Student: A lone tryptophan lies amid the charged and nonpolar side chains of the site on our target, a bacterial DUF86 domain-containing protein. The binder is a helical minibinder of 85 residues.

The target sequence is: MTAFDRMLLAEKVAAVERHLSRVESRLPGEPAQFTPGTDSSDAVILHLWQAVQIVIDLALAACIHFKLGTPASYAEAFRLLADDGKLEKELAERLVLAAGFRNAVAHAYERLDMERVYRAARNGPADLRAFLGALAGKVRS

The starting binder is: SEAVFNALQQKDVNGLEAWDRGEKVSAEAHKRLLATIKEELKEAKAEIKRKGHATVLDIDIRDGLQLLTSVASRMLKRIEARDAQ

Predicted starting complex, target first:
Amino acid sequence: MTAFDRMLLAEKVAAVERHLSRVESRLPGEPAQFTPGTDSSDAVILHLWQAVQIVIDLALAACIHFKLGTPASYAEAFRLLADDGKLEKELAERLVLAAGFRNAVAHAYERLDMERVYRAARNGPADLRAFLGALAGKVRS
Amino acid sequence: SEAVFNALQQKDVNGLEAWDRGEKVSAEAHKRLLATIKEELKEAKAEIKRKGHATVLDIDIRDGLQLLTSVASRMLKRIEARDAQ
């Protein structure tokens, strides 16, 4: 990674943190309060989706940076990084599930399981932040 | 893969971001945003069809534009419902 690549990484980390902050500030304390078709629930879905997409894009770029090849799928990207010791294996598998959520949102937006969305919004930010921390430690050092 | 994120930023989803910040967005400004997103989605689909296959990047762009179309459409309906009272 060059100095340009470090600035790009910092920019993407900041973008993920902005999206996650907006998810967390709009997510109600109880799942029953998270109803479909509102400004708040659509904002949560959009911001979470964008955060996951940035993490996927960073994983793909990291595979190239560490010379692990060009992944054929999002899941392969996370697994290659785990096999190379850049991520814990359990974190990589939870990020594979996040990629599955991202695909479900993109293809079935009008039919989303709101309980699944709520769980992803509640639990997913920690995993996305853990990825960013792990990646930043391996790239910058 | 980074291209989906860049396309979203470049297509100026300011209406969505301004709405998320609590700023008032006119139905007409939102209609223009939606029309732009729909045109970009049409172009992304046409590119895949012209090539005869879809790369990971092509899928990222199409899926991102599809999501933005869905979100912006649902938001426009809510804006129009409020304005028609």

How do they meet?

Tutor: Every structure and binding outcome here is computed, and none comes from a measurement. The binder's first helix lies against target D39, A43 and H47, while its third runs from target Y74 past R102 and that tryptophan, W49, to Y109 and G37. Each trial makes a change to the best design so far, which we call the reference.

Student: Does predicted binding survive D60K intact?

Tutor: Yes, and it improves greatly. On the binder's third helix, D60 forms a salt bridge with target R102 and a hydrogen bond with Y74, but sits close to the negative D57. Lysine gives up those partners, lies against target Q53 and pairs with D57. Turning repulsion into attraction probably explains the gain, though contacts also shift along the first helix. D60K joins the reference.

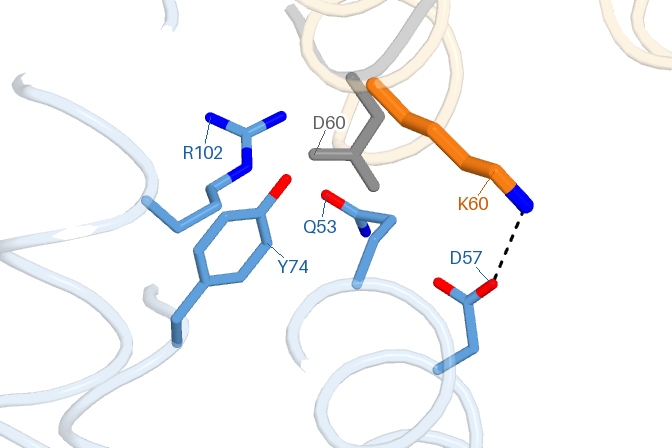
D60K is shown with target Q53, D57, Y74 and R102, with the old side chain gray, the new one orange and target residues blue. Each close-up shows one of several predicted models, with close polar atoms joined by dashes; the text counts only contacts that most of the models share.

Student: Judge the L16I variant: does modelled binding drop?

Tutor: Yes, it drops sharply. L16, on the binder's first helix, rests against target D42 and A43, whereas isoleucine keeps only A43. The two are the same size, but isoleucine branches nearer the backbone, which may fit less well in this reference. Leucine stays.

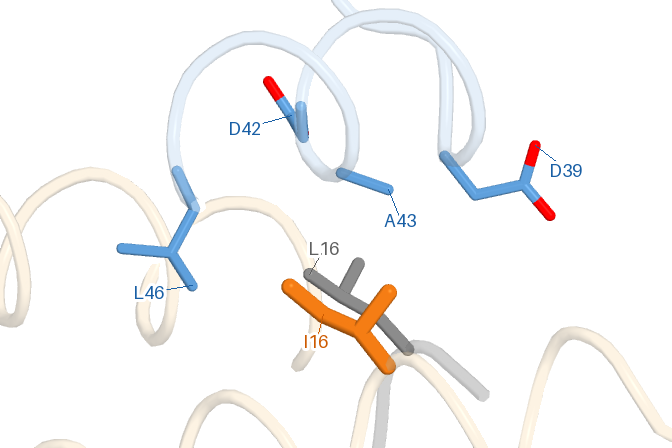
L16I is shown with target D39, D42, A43 and L46.

Student: Does R78A weaken or strengthen the predicted association?

Tutor: It weakens it greatly. R78, late in the binder's third helix, hydrogen-bonds to the backbone of target G37 and T38 and forms a salt bridge with D42. Alanine only grazes target D39. The long, positive side chain seems to fasten this end of the helix to a loop and its acidic neighbours, so the reference keeps it.

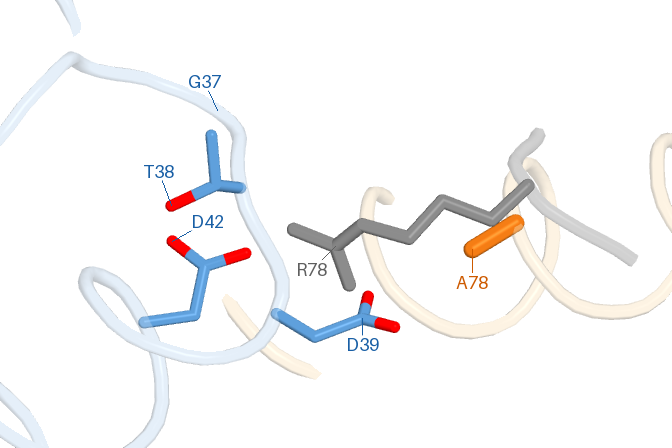
R78A is shown beside target G37, T38, D39 and D42.

Student: Does binding come through V13W intact?

Tutor: No, it is predicted to weaken. V13 on the binder's first helix sits against target L46 and H47. Tryptophan reaches target H19 and adds a hydrogen bond to H47, but leaves L46. A compact nonpolar contact may be worth more here than the ring's new partners, and valine remains.

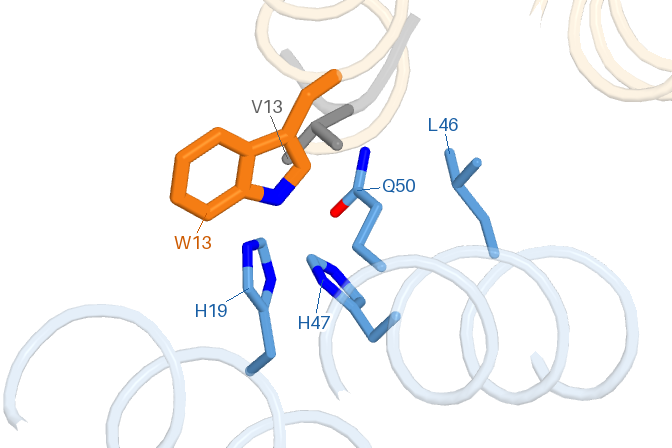
V13W is shown with target H19, L46, H47 and Q50.

Student: Consider K60W: does computed binding fall?

Tutor: Yes, it falls steeply. The binder gives up the lysine that pairs with target D57, and the variant has no reliably modelled placement, so the tryptophan's contacts cannot be described. Lost charge and added bulk are both plausible causes. The reference keeps K60.

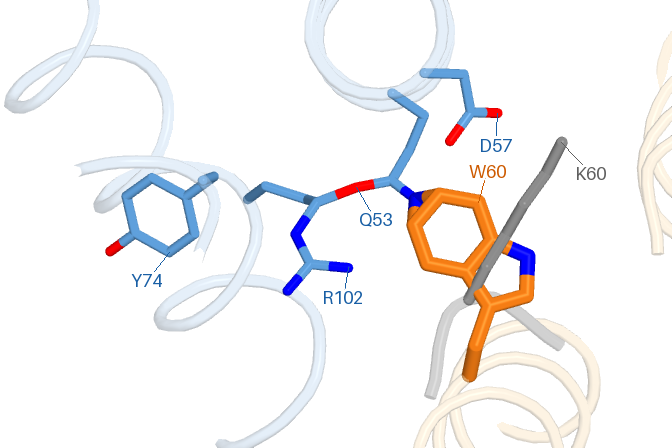
K60W is shown with target Q53, D57, Y74 and R102.

Student: Does D63P loosen or tighten the modelled association?

Tutor: It loosens it greatly and is set aside. D63 on the binder's third helix forms a salt bridge with target R102, hydrogen-bonds to H107 and touches A106. Proline retains only A106. It also lacks the backbone hydrogen that a helix uses for bonding, so the cost could come from lost polar contacts, a strained helix or both.

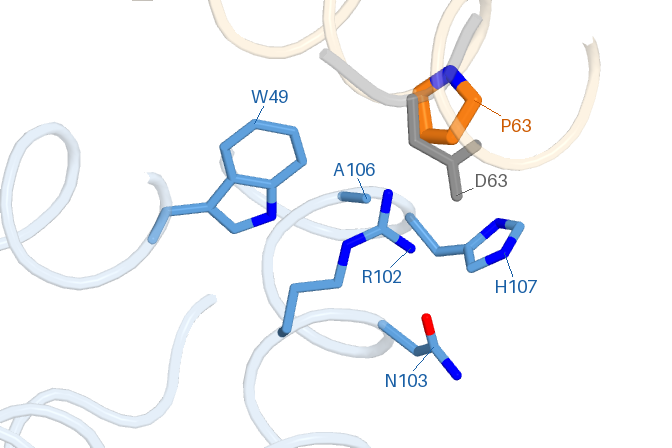
D63P is shown among target W49, R102, N103, A106 and H107.

Student: Does predicted binding survive L67A intact?

Tutor: No, it weakens severely. L67, midway along the binder's third helix, nestles among target L46, W49, V105 and Y109. With alanine, the binder settles in a different arrangement, and that residue meets target L112. Filling this hydrophobic patch appears to hold the binder in place, and a methyl group is probably too small for the job. Leucine is retained.

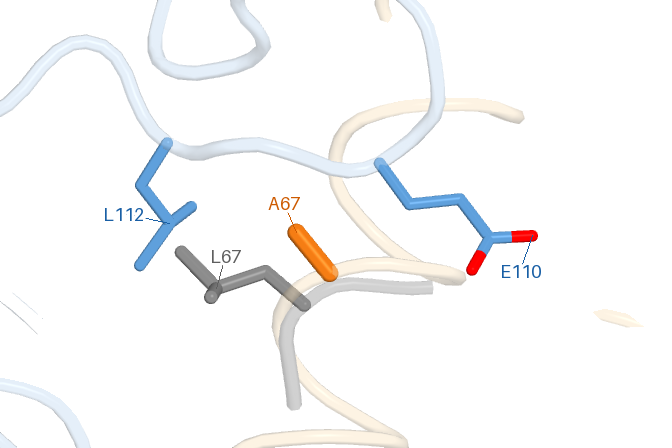
L67A is shown with target E110 and L112, with the old binder laid onto the new pose.

Student: Judge V56F: does expected binding drop?

Tutor: No, it climbs. V56, near the start of the binder's third helix, only brushes target L60 and Y74. Phenylalanine presses against both, and against target P71 and S73 in the adjoining loop. The larger nonpolar side chain seems to span a gap that valine leaves open. The reference now carries V56F/D60K.

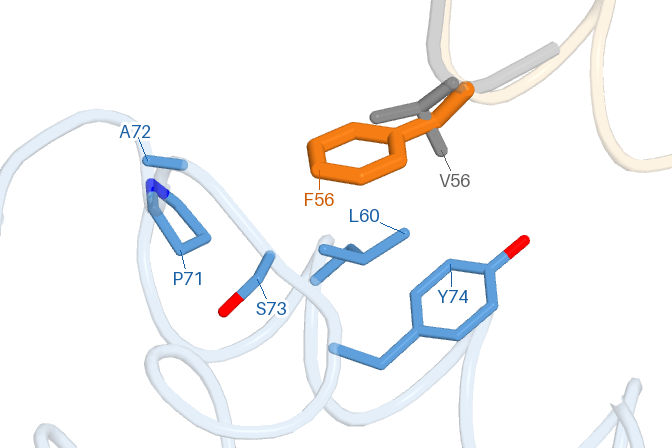
V56F is shown with target L60, P71, A72, S73 and Y74.

Student: Does D20V weaken or strengthen the computed association?

Tutor: It does neither. D20 on the binder's first helix pairs with target R26 but lies near the like-charged D39. Valine touches both, with neither the attraction nor the repulsion. Meanwhile binder E17 gains contacts with target R22, R26 and H47, and binder R78 loses target T38. These effects may cancel, and the reference is unchanged.

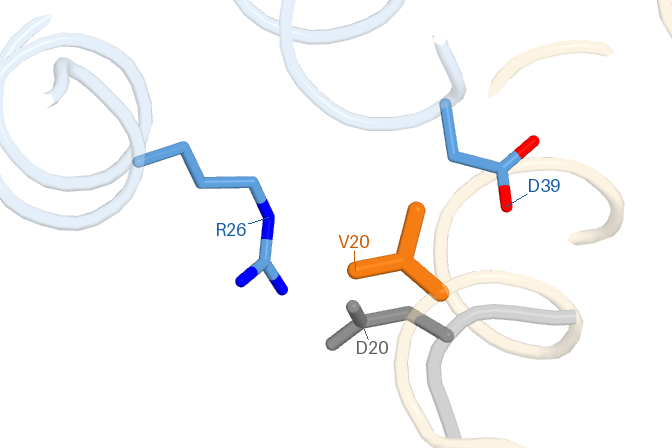
D20V is shown beside target R26 and D39.

Student: Does modelled binding withstand W19A?

Tutor: Yes, and it improves. Either residue at this first-helix position touches target D39, so the local contact does not explain the gain. Elsewhere, binder D12 and L16 now reach target L46, and binder D20 loses its unfavorable closeness to target D39. Removing the bulky ring may let the helix settle better. The reference becomes W19A/V56F/D60K.

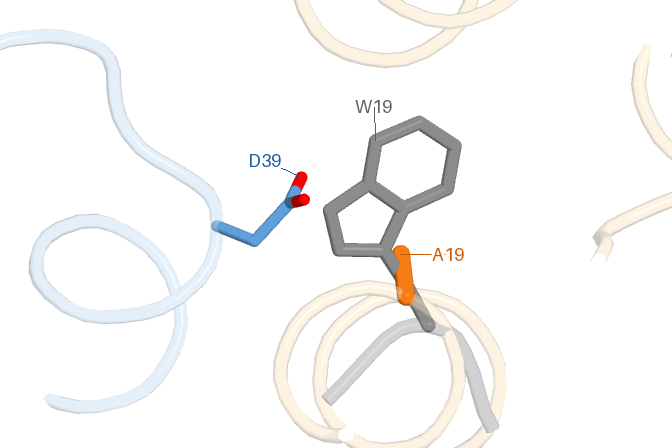
W19A is shown next to target D39.

Student: Take R74S: does predicted binding decline?

Tutor: No, it holds steady. R74 on the binder's third helix touches target G37 and Y109 and forms a salt bridge with E110. Serine keeps only Y109. That bridge apparently adds little, perhaps because water competes for the charges. With no clear gain, the reference keeps arginine.

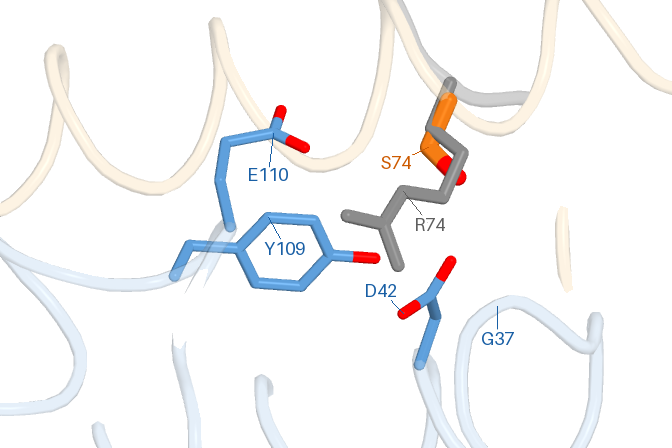
R74S is shown with target G37, D42, Y109 and E110.

Student: Does E17N weaken or strengthen the expected association?

Tutor: It weakens it greatly. In the reference, E17 on the binder's first helix forms salt bridges with target R22 and R26 and a hydrogen bond with H47. Asparagine, shorter and neutral, manages only a hydrogen bond to R26. This basic patch seems to suit both the charge and the reach of glutamate, which stays.

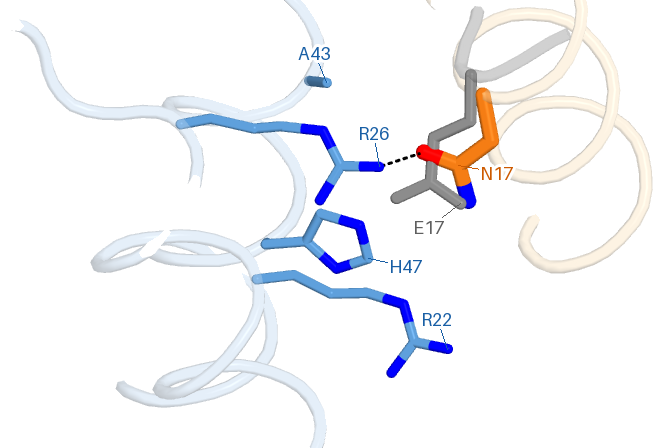
E17N is shown with target R22, R26, A43 and H47.

Student: Does computed binding survive E17W intact?

Tutor: No, it weakens sharply. Tryptophan lies against target A43 and L46, without glutamate's links to the arginines and histidine. Binder D12 and V13 also lose touch with target L46. The ring may be displacing its neighbours while leaving the basic patch poorly served, and it is not carried forward.

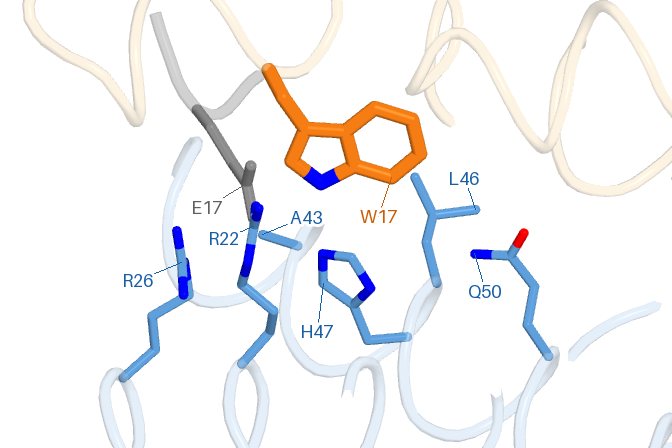
E17W is shown among target R22, R26, A43, L46, H47 and Q50.

Student: Judge F56L: does modelled binding drop?

Tutor: No, it stays about level. Leucine still meets target L60, S73 and Y74, and trades P71 for A72. Set beside valine's poorer showing, this suggests that the position needs nonpolar reach more than an aromatic ring. The reference retains phenylalanine.

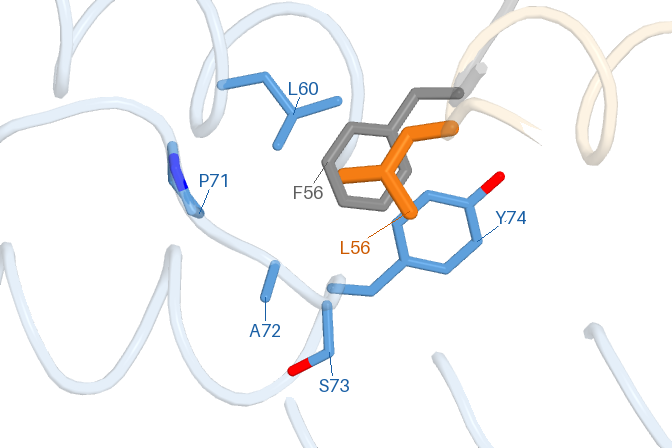
F56L is shown with target L60, P71, A72, S73 and Y74.

Student: On the current reference, does L16I weaken or strengthen the predicted association?

Tutor: It does neither, so leucine stays. Binder L16 now touches target D39, D42, A43 and L46, and isoleucine keeps all but L46. Earlier, the same change left only A43 and was very costly. The reference has since acquired W19A/V56F, which may seat the helix in a more forgiving way, though neither change is isolated as the cause.

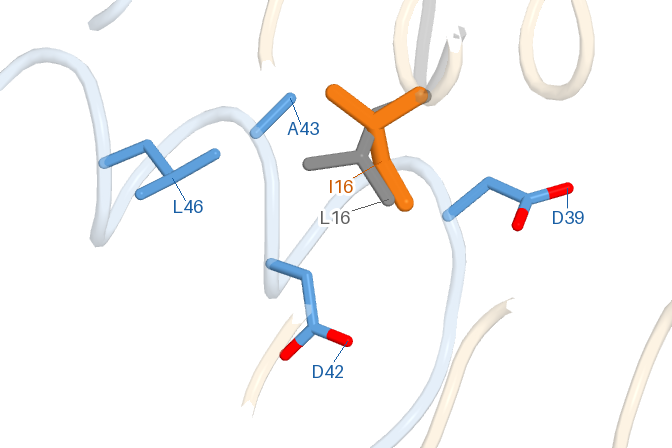
L16I is shown beside target D39, D42, A43 and L46.

Student: Does binding come through E17G intact?

Tutor: No, it is predicted to weaken. Glycine makes no lasting contact with the target, so the links to R22, R26 and H47 disappear, and binder D12 and L16 slip off target L46. This again points to the value of glutamate. The contacts do not explain why glycine costs less than asparagine.

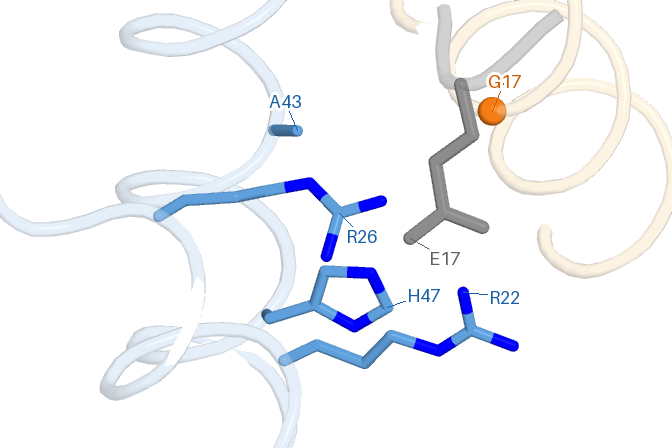
E17G is shown with target R22, R26, A43 and H47.

Student: Which design ranks best overall?

Tutor: The W19A/V56F/D60K variant, which is predicted to bind far better than the start and has a confidently modelled interface.

Its sequence is: SEAVFNALQQKDVNGLEAADRGEKVSAEAHKRLLATIKEELKEAKAEIKRKGHATFLDIKIRDGLQLLTSVASRMLKRIEARDAQ

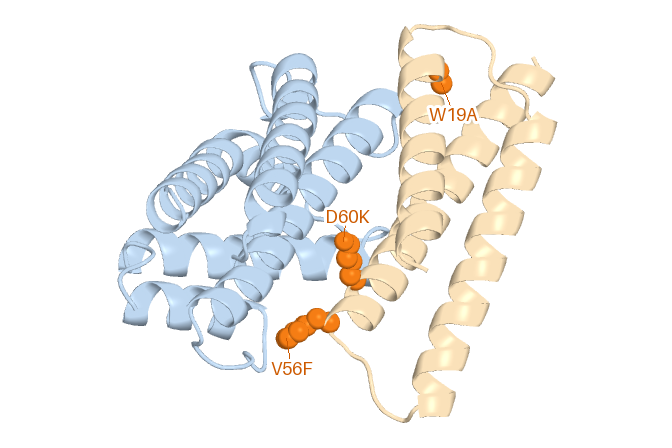
The whole final complex is shown with the target pale blue, the binder pale orange and the side chains of W19A/V56F/D60K as orange spheres.

Student: What does this target want from a binder?

Tutor: The predictions favor a hydrophobic centre flanked by well-matched charges. On the binder's third helix, that means leucine at 67 for the patch around target W49, and phenylalanine or leucine at 56 to reach target L60 and Y74. It also means binder K60 facing target D57, binder D63 facing target R102 and H107, and binder R78 facing target D42 and the G37 loop.

On the first helix, they favor glutamate at 17 for target R22, R26 and H47, with valine at 13, leucine at 16 and a small alanine at 19. Salt bridges differ in worth, since binder positions 20 and 74 can each give one up at little predicted cost.

They argue against aspartate at binder position 60, proline at 63, alanine at 67 or 78, asparagine or glycine at 17, and tryptophan at 13, 17, 19 or 60. Isoleucine at 16 calls for caution, because its predicted cost depends on the rest of the binder.